The starting design is a nanobody that sits against a bacterial SnoaL-like domain-containing protein. Its CDR3 loop reaches across the target's helical and strand residues, with CDR1, CDR2 and the framework adding contacts. Every structure and outcome here is computed, with no affinity measurements behind it.

Target: MLRGSEAMLKLWQAYVKLHADGTPRTRHVISNPIIEIASGKLTATVRSYYTVLQASDRIALQVIAAGRYHDAFEKVDGRWRFSRRNYSMLDLKGNLTDHLLFPSA

Starting binder: QVQLVESGGGLVQPGGSLRLSCVDSRSIDDGIVRNWYRQAPGKERELVAALASNGKALYADSVKGRFTISRDNAKNTVYLQMRDLKPEDTAVYYCNLFNLLFFMEDPWGQGTQVTVSS

The two are predicted to dock like this:
């Protein structure tokens, strides 16, 4: 049976390459946030860019992906928290061969 | 950006079939896995099927051989073909994206109800 965190881990293990140190050997860089707060000051959106770096024994340091986050926040009891994060906007694909367990096109 | 929208649920007798649809406006992408989850009343949401862009699929043991996940790239639509339906398949079904770069999944939509009753 595939439940919550077990399901996500199984998906990750099925599709993502882990290297000798047990990690995907990636680094995520977030940049250029554009923050928009609604007039009522109870909700906000943030648009930003991400860049994923990777280096492995086989591949020198390079950018393997870049895209956009579109996030939403809500203010609850005076504190901001995520209400939505959209990170499926992969705009630029680099060399994913040391990240994914299946060949890229 | 359009949110994922599920459709195709309904009432069906045991042994019957349904095909669920989910419109996904994103381009095909090696970093994204398309998933179907389900949640029965009083139970935790569970993964039913997953499909990577290269066609590699995973299924929950309870649905293997009965359910098939697929994608029509021209229509940007992910399908869950359900056959030989059983009362225990009764649930709200959700489609979702999982981002392989971040070990994170998108927020959930409204889902589509599937009811299997005699």
């Amino acid at each position: 049976m595939l439940r919550g965190s077990e399901a996500m881990l199984k998906l990750w293990q099925a599709y993502v390459k882990l290297h000798a140190d047990g990690t995907p050997r990636t680094r995520h860089v977030i940049s250029n946030p554009i923050i928009e707060i609604a007039s009522g000051k109870l909700t906000a959106t943030v648009r930003s860019y991400y860049t994923v770096l990777q280096a492995s024994d086989r591949i020198a340091l390079q950018v393997i992906a870049a895209g956009r986050y579109h996030d939403a926040f809500e203010k609850v009891d005076g504190r901001w928290r995520f209400s939505r994060r959209n990170y499926s906007m992969l705009d630029l694909k680099g060399n994913l061969t040391d990240h994914l367990l299946f060949p890229s096109a | 950006q359009v949110q994922l929208v599920e459709s195709g649920g309904g009432l069906v007798q045991p042994g019957g079939s349904l095909r669920l649809s989910c419109v996904d406006s994103r381009s095909i992408d090696d970093g994204i896995v398309r998933n179907w989850y389900r949640q029965a009343p009083g139970k935790e949401r569970e993964l039913v099927a997953a499909l990577a862009s290269n066609g590699k699929a995973l299924y929950a043991d309870s649905v293997k051989g009965r359910f098939t996940i697929s994608r029509d790239n021209a229509k940007n639509t992910v399908y869950l073909q359900m056959r030989d339906l059983k009362p225990e398949d009764t649930a709200v079904y959700y489609c979702n994206l999982f981002n392989l770069l971040f070990f994170m999944e998108d927020p959930w939509g409204q889902g589509t109800q599937v009811t299997v009753s005699s």

Numbering runs sequentially along each chain, not by an antibody scheme. All changes are to the binder, and each round is compared with the best design so far.

True or false: changing R to S at position 26 (CDR1), L to K at position 58 (CDR2) and L to Q at position 97 (CDR3) loosens binding? True, predicted binding is weaker. Binder R26 originally touches target S88 and binder L58 rests on target Y15, while position 97 has no steady partner. The variant cannot be placed reliably, so its contacts offer no explanation.

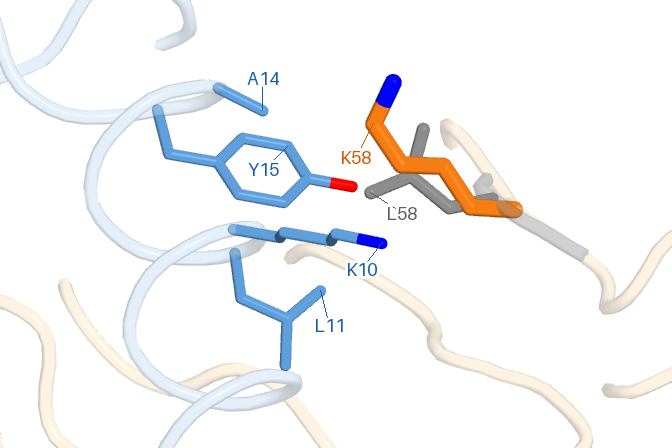
L to K at position 58 near target L11, A14 and Y15, with the old side chain gray, the new one orange and target residues blue. Each close-up shows one of several predicted models, with close polar atoms joined by dashes; the text follows the consensus of the predictions, so the two can differ.

How does the variant with D to Y at position 106, in CDR3, bind? About as tightly as before, by prediction. A backbone hydrogen bond to target Y87 gives way to packing against the same residue, apparently an even trade.

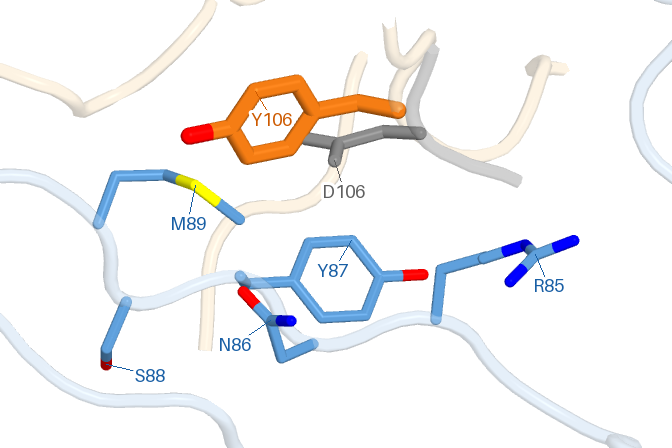
D to Y at position 106 near target R85, Y87 and M89.

Does binding rise after G to L at position 31, in CDR1? Yes, it is predicted to rise greatly, and the change is carried forward. Glycine only grazes target L100, whereas leucine lies against target L96, probably covering a greasy patch that glycine leaves exposed. Binder E44 and E46 also gain contacts with target R3 and M1, respectively.

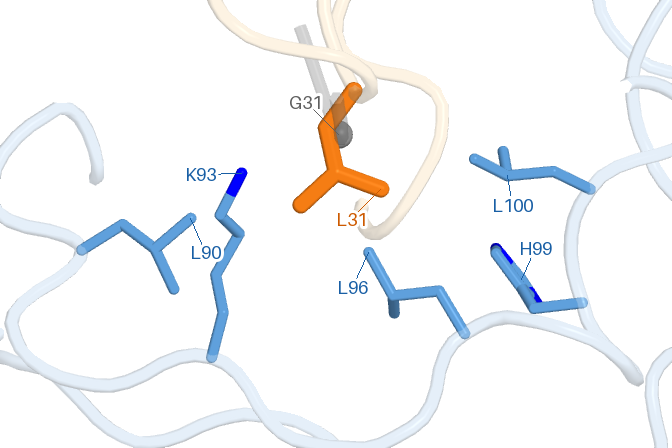
G to L at position 31 near target L90, L96 and L100.

Does D to N at position 29, in CDR1, raise, lower or preserve binding? It preserves predicted binding. Aspartate hardly reaches target L90; asparagine packs against it and hydrogen-bonds to the backbone of target S88. Losses elsewhere, including binder L47's backbone bond to target L2, may offset this.

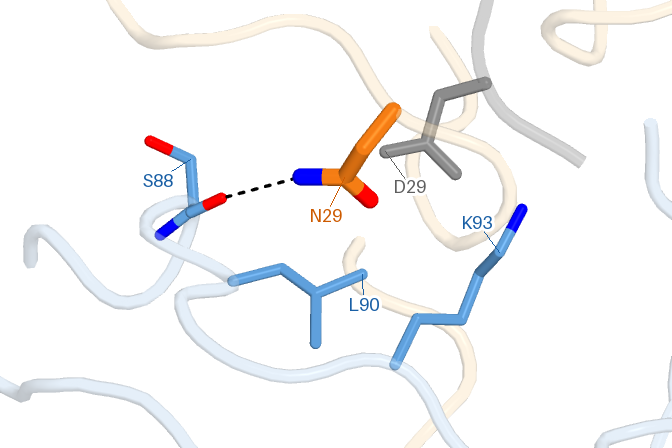
D to N at position 29 near target S88 and L90.

Does F to P at position 103, in CDR3, strengthen or weaken the complex? It weakens the modelled complex. Phenylalanine covers helical target residues M8, L9 and W12, while proline merely brushes M8. The likely cost is lost hydrophobic burial, though proline may also constrain the loop.

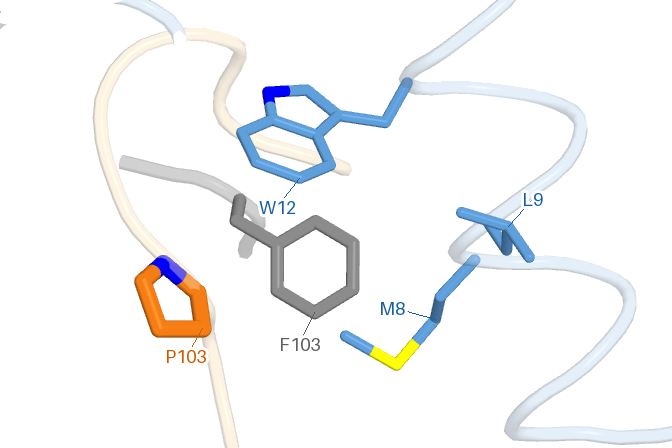
F to P at position 103 near target M8, L9 and W12.

True or false: A to H at position 52, in CDR2, loosens binding? False; predicted binding is roughly equal. Alanine touches target Y15 and F102, and histidine keeps only Y15. Binder N54 and K56 make new contacts with target F102, perhaps compensating.

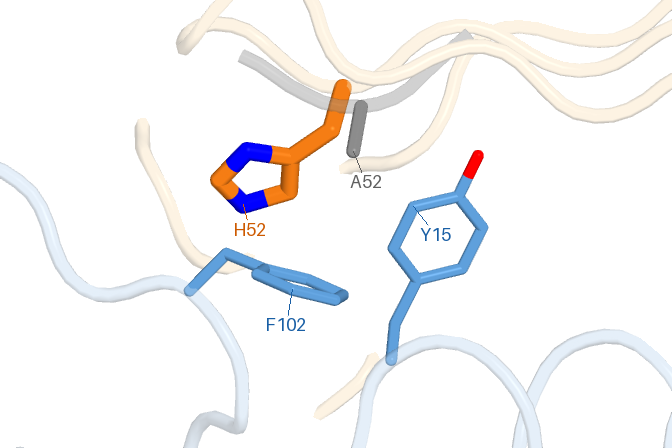
A to H at position 52 near target Y15 and F102.

How does the binder fare with D to N at position 30 (CDR1), plus F to W at position 98 and L to I at position 101 (CDR3)? It is predicted to bind far more weakly. Position 30 switches its hydrogen bond from target S104 to K93. Tryptophan retains phenylalanine's partners, target M8, L11 and W12, but binder F103 loses target M8, possibly through crowding. Isoleucine keeps target V52, loses H99 and adds a backbone bond to H28. No single change can be blamed.

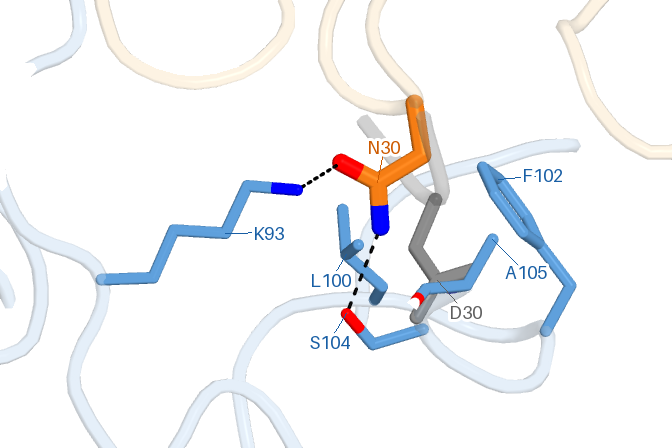
D to N at position 30 near target K93, S104 and A105.

Does binding rise after three CDR3 changes, L to Q at position 101, F to I at position 102 and F to H at position 103? No, computed binding falls. Glutamine stays on target V52 and hydrogen-bonds to H99. Isoleucine keeps target H28 and Y69 but loses Y50 and Y87, and histidine only skims target M8 and W12. Giving up two large nonpolar rings plausibly hurts, though the effects are not separated.

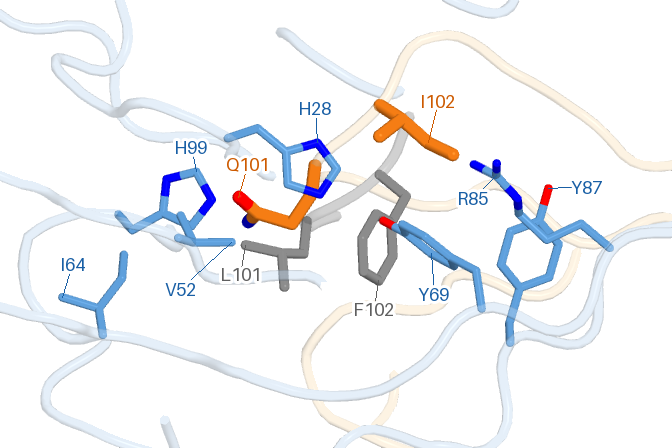
L to Q at position 101 and F to I at position 102 near target H28, V52, Y69 and H99.

Does L to F at position 51, in CDR2, raise, lower or preserve binding? The prediction is that it preserves it. Both residues scarcely meet target Y15, so the extra ring seems to have little to bury against.

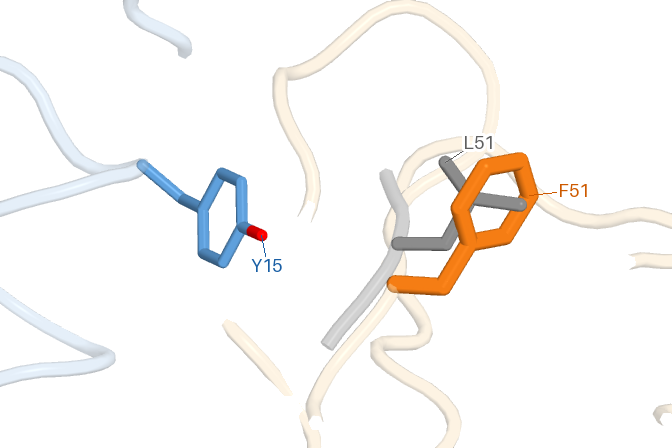
L to F at position 51 near target Y15.

Do D to N at position 29 and N to W at position 35 (CDR1), with N to D at position 99 (CDR3), strengthen or weaken the complex? They strengthen the predicted complex, and all three are carried forward. Binder N29 now packs against target L90 and hydrogen-bonds to the backbone of target Y87, a residue that binder R26 and I28 also reach. Position 35 goes from grazing target L11 to covering A7, M8 and L11, while position 99 eases away from target Y87. Since the change at 29 is neutral alone, tryptophan's broad nonpolar face is a plausible contributor, but it is never tested by itself.

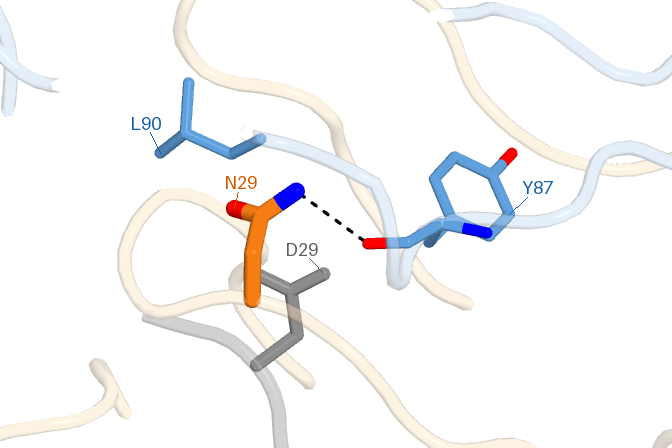
D to N at position 29 near target Y87 and L90, with the old binder laid onto the new pose.

True or false: D to N at position 30, in CDR1, now loosens binding when made alone? False; computed binding is about level. A salt bridge to target K93 is exchanged for a hydrogen bond to the backbone of target A105, suggesting that the charge is dispensable here.

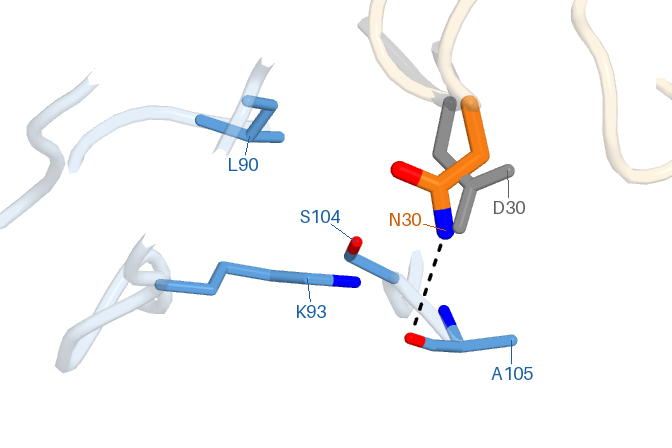
D to N at position 30 near target K93 and A105.

How does the variant with I to V at position 28 and N to F at position 29 (CDR1), plus E to M at position 105 (CDR3), bind? More weakly, as modelled. Both CDR1 positions lose steady contact, giving up packing and hydrogen bonds at target Y87 and packing at L90. Methionine keeps glutamate's contact with target M8 and adds a backbone bond to Y87. The loosened CDR1 is a likely, though unisolated, cause.

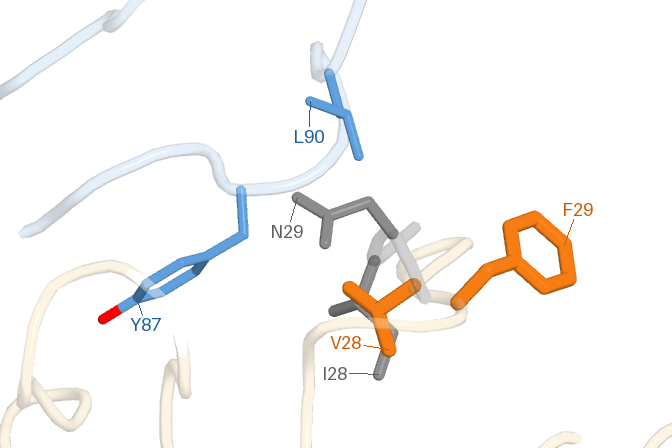
I to V at position 28 and N to F at position 29 near target Y87 and L90.

Does binding rise after A to V at position 52 (CDR2), with L to D at position 97 and D to F at position 106 (CDR3)? No, it is expected to fall. Valine keeps target Y15 but loses F102. Position 97 still meets target Y87, now pressing a charge against its ring. Phenylalanine spreads over target F82, R84, R85 and Y87 but forfeits aspartate's hydrogen bond. Binder I28 and N29 also lose contacts with target Y87, so disturbance there may outweigh the added packing.

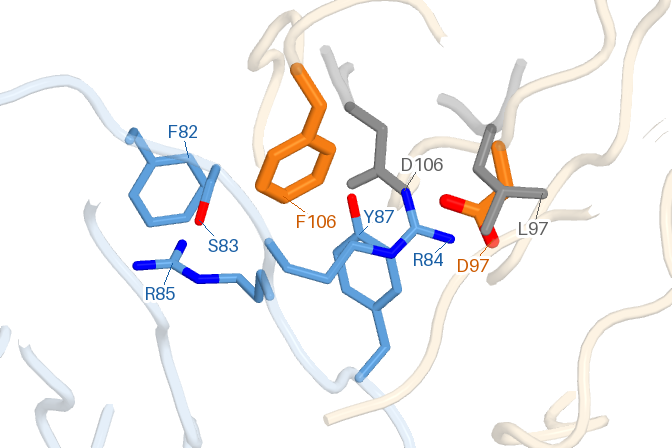
L to D at position 97 and D to F at position 106 near target F82, R84, R85 and Y87.

Do A to Y at position 52 (CDR2), L to V at position 100 and P to E at position 107 (both CDR3) raise, lower or preserve binding? They lower predicted binding sharply. Tyrosine keeps target Y15, loses F102 and hydrogen-bonds to the backbone of L11. The shorter valine holds target Y15 and V16 but no longer reaches target L100 or F102. Glutamate trades packing on target F82 and S83 for a salt bridge to R84. Together, the new polar bonds apparently cannot replace the lost packing.

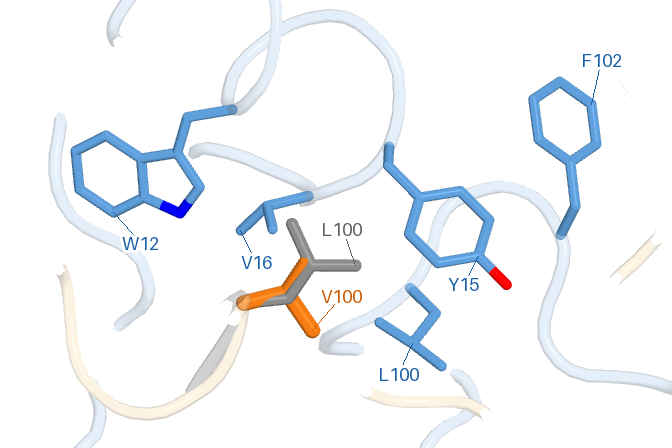
L to V at position 100 near target Y15, V16, L100 and F102.

Does L to R at position 58, in CDR2, strengthen or weaken the complex? Neither, by prediction. Arginine gives up leucine's contact with target L11 but still lies along A14 and Y15, adding a hydrogen bond to A14's backbone. Its long carbon chain probably stands in for leucine.

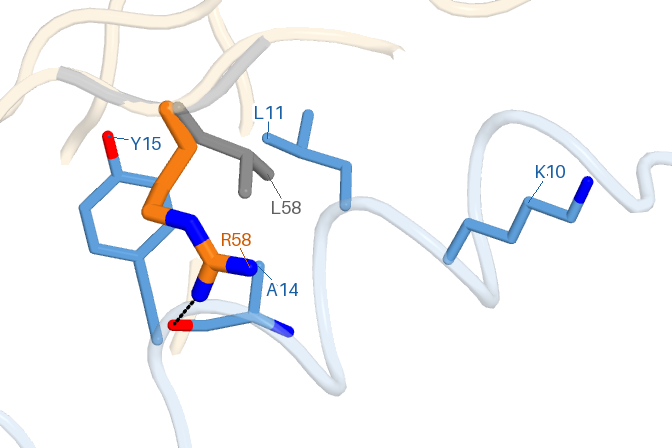
L to R at position 58 near target L11, A14 and Y15.

True or false: L to F at position 31 (CDR1), with N to M at position 54 and L to V at position 58 (CDR2), loosens binding? True, modelled binding is weaker. Phenylalanine adds target A65 and H99 to leucine's partners, target L90, L96 and L100. Methionine touches target F102 as asparagine does. Valine loses target L11, and binder K56 stops packing against target Y15. The contacts do not settle which change is responsible.

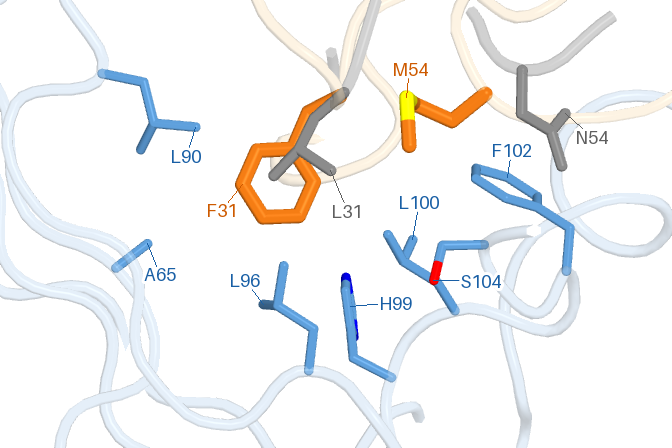
L to F at position 31 and N to M at position 54 near target L90, L96, L100 and F102.

The best design overall carries G to L at position 31, D to N at position 29, N to W at position 35 and N to D at position 99. It is predicted to bind far better than the start, with moderate confidence in its modelled interface.

Final binder: QVQLVESGGGLVQPGGSLRLSCVDSRSINDLIVRWWYRQAPGKERELVAALASNGKALYADSVKGRFTISRDNAKNTVYLQMRDLKPEDTAVYYCNLFDLLFFMEDPWGQGTQVTVSS

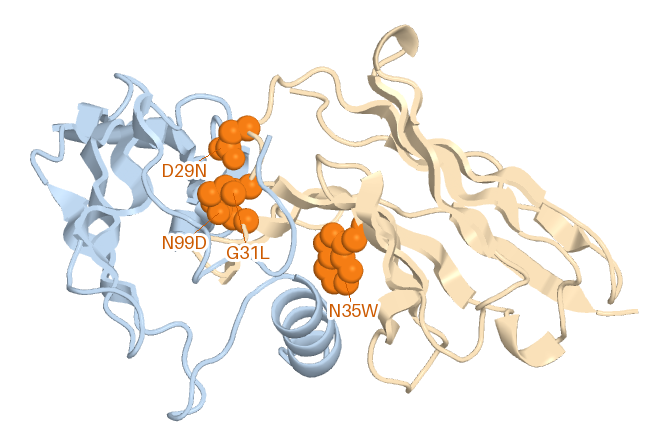
The final complex, with the target pale blue, the binder pale orange and side chains that differ from the start as orange spheres.

The predictions favor a binder that covers this target's nonpolar patches. The clearest cases are leucine at binder position 31, against target L90, L96 and L100, and phenylalanine at binder position 103, against target M8, L9 and W12. Rounds with several changes suggest, less firmly, keeping binder W35 and F98 on that helix, binder L100 by target Y15 and V16, binder F102 by target H28, and binder I28, N29 and L97 around target Y87.

Binder positions 30, 51, 52, 58 and 106 each tolerate a substitution without predicted gain. The computed results argue against proline at 103 and, more tentatively, against shortening the central hydrophobic side chains or disturbing CDR1's hold on target Y87. Extra contacts or a new salt bridge do not by themselves assure a better prediction.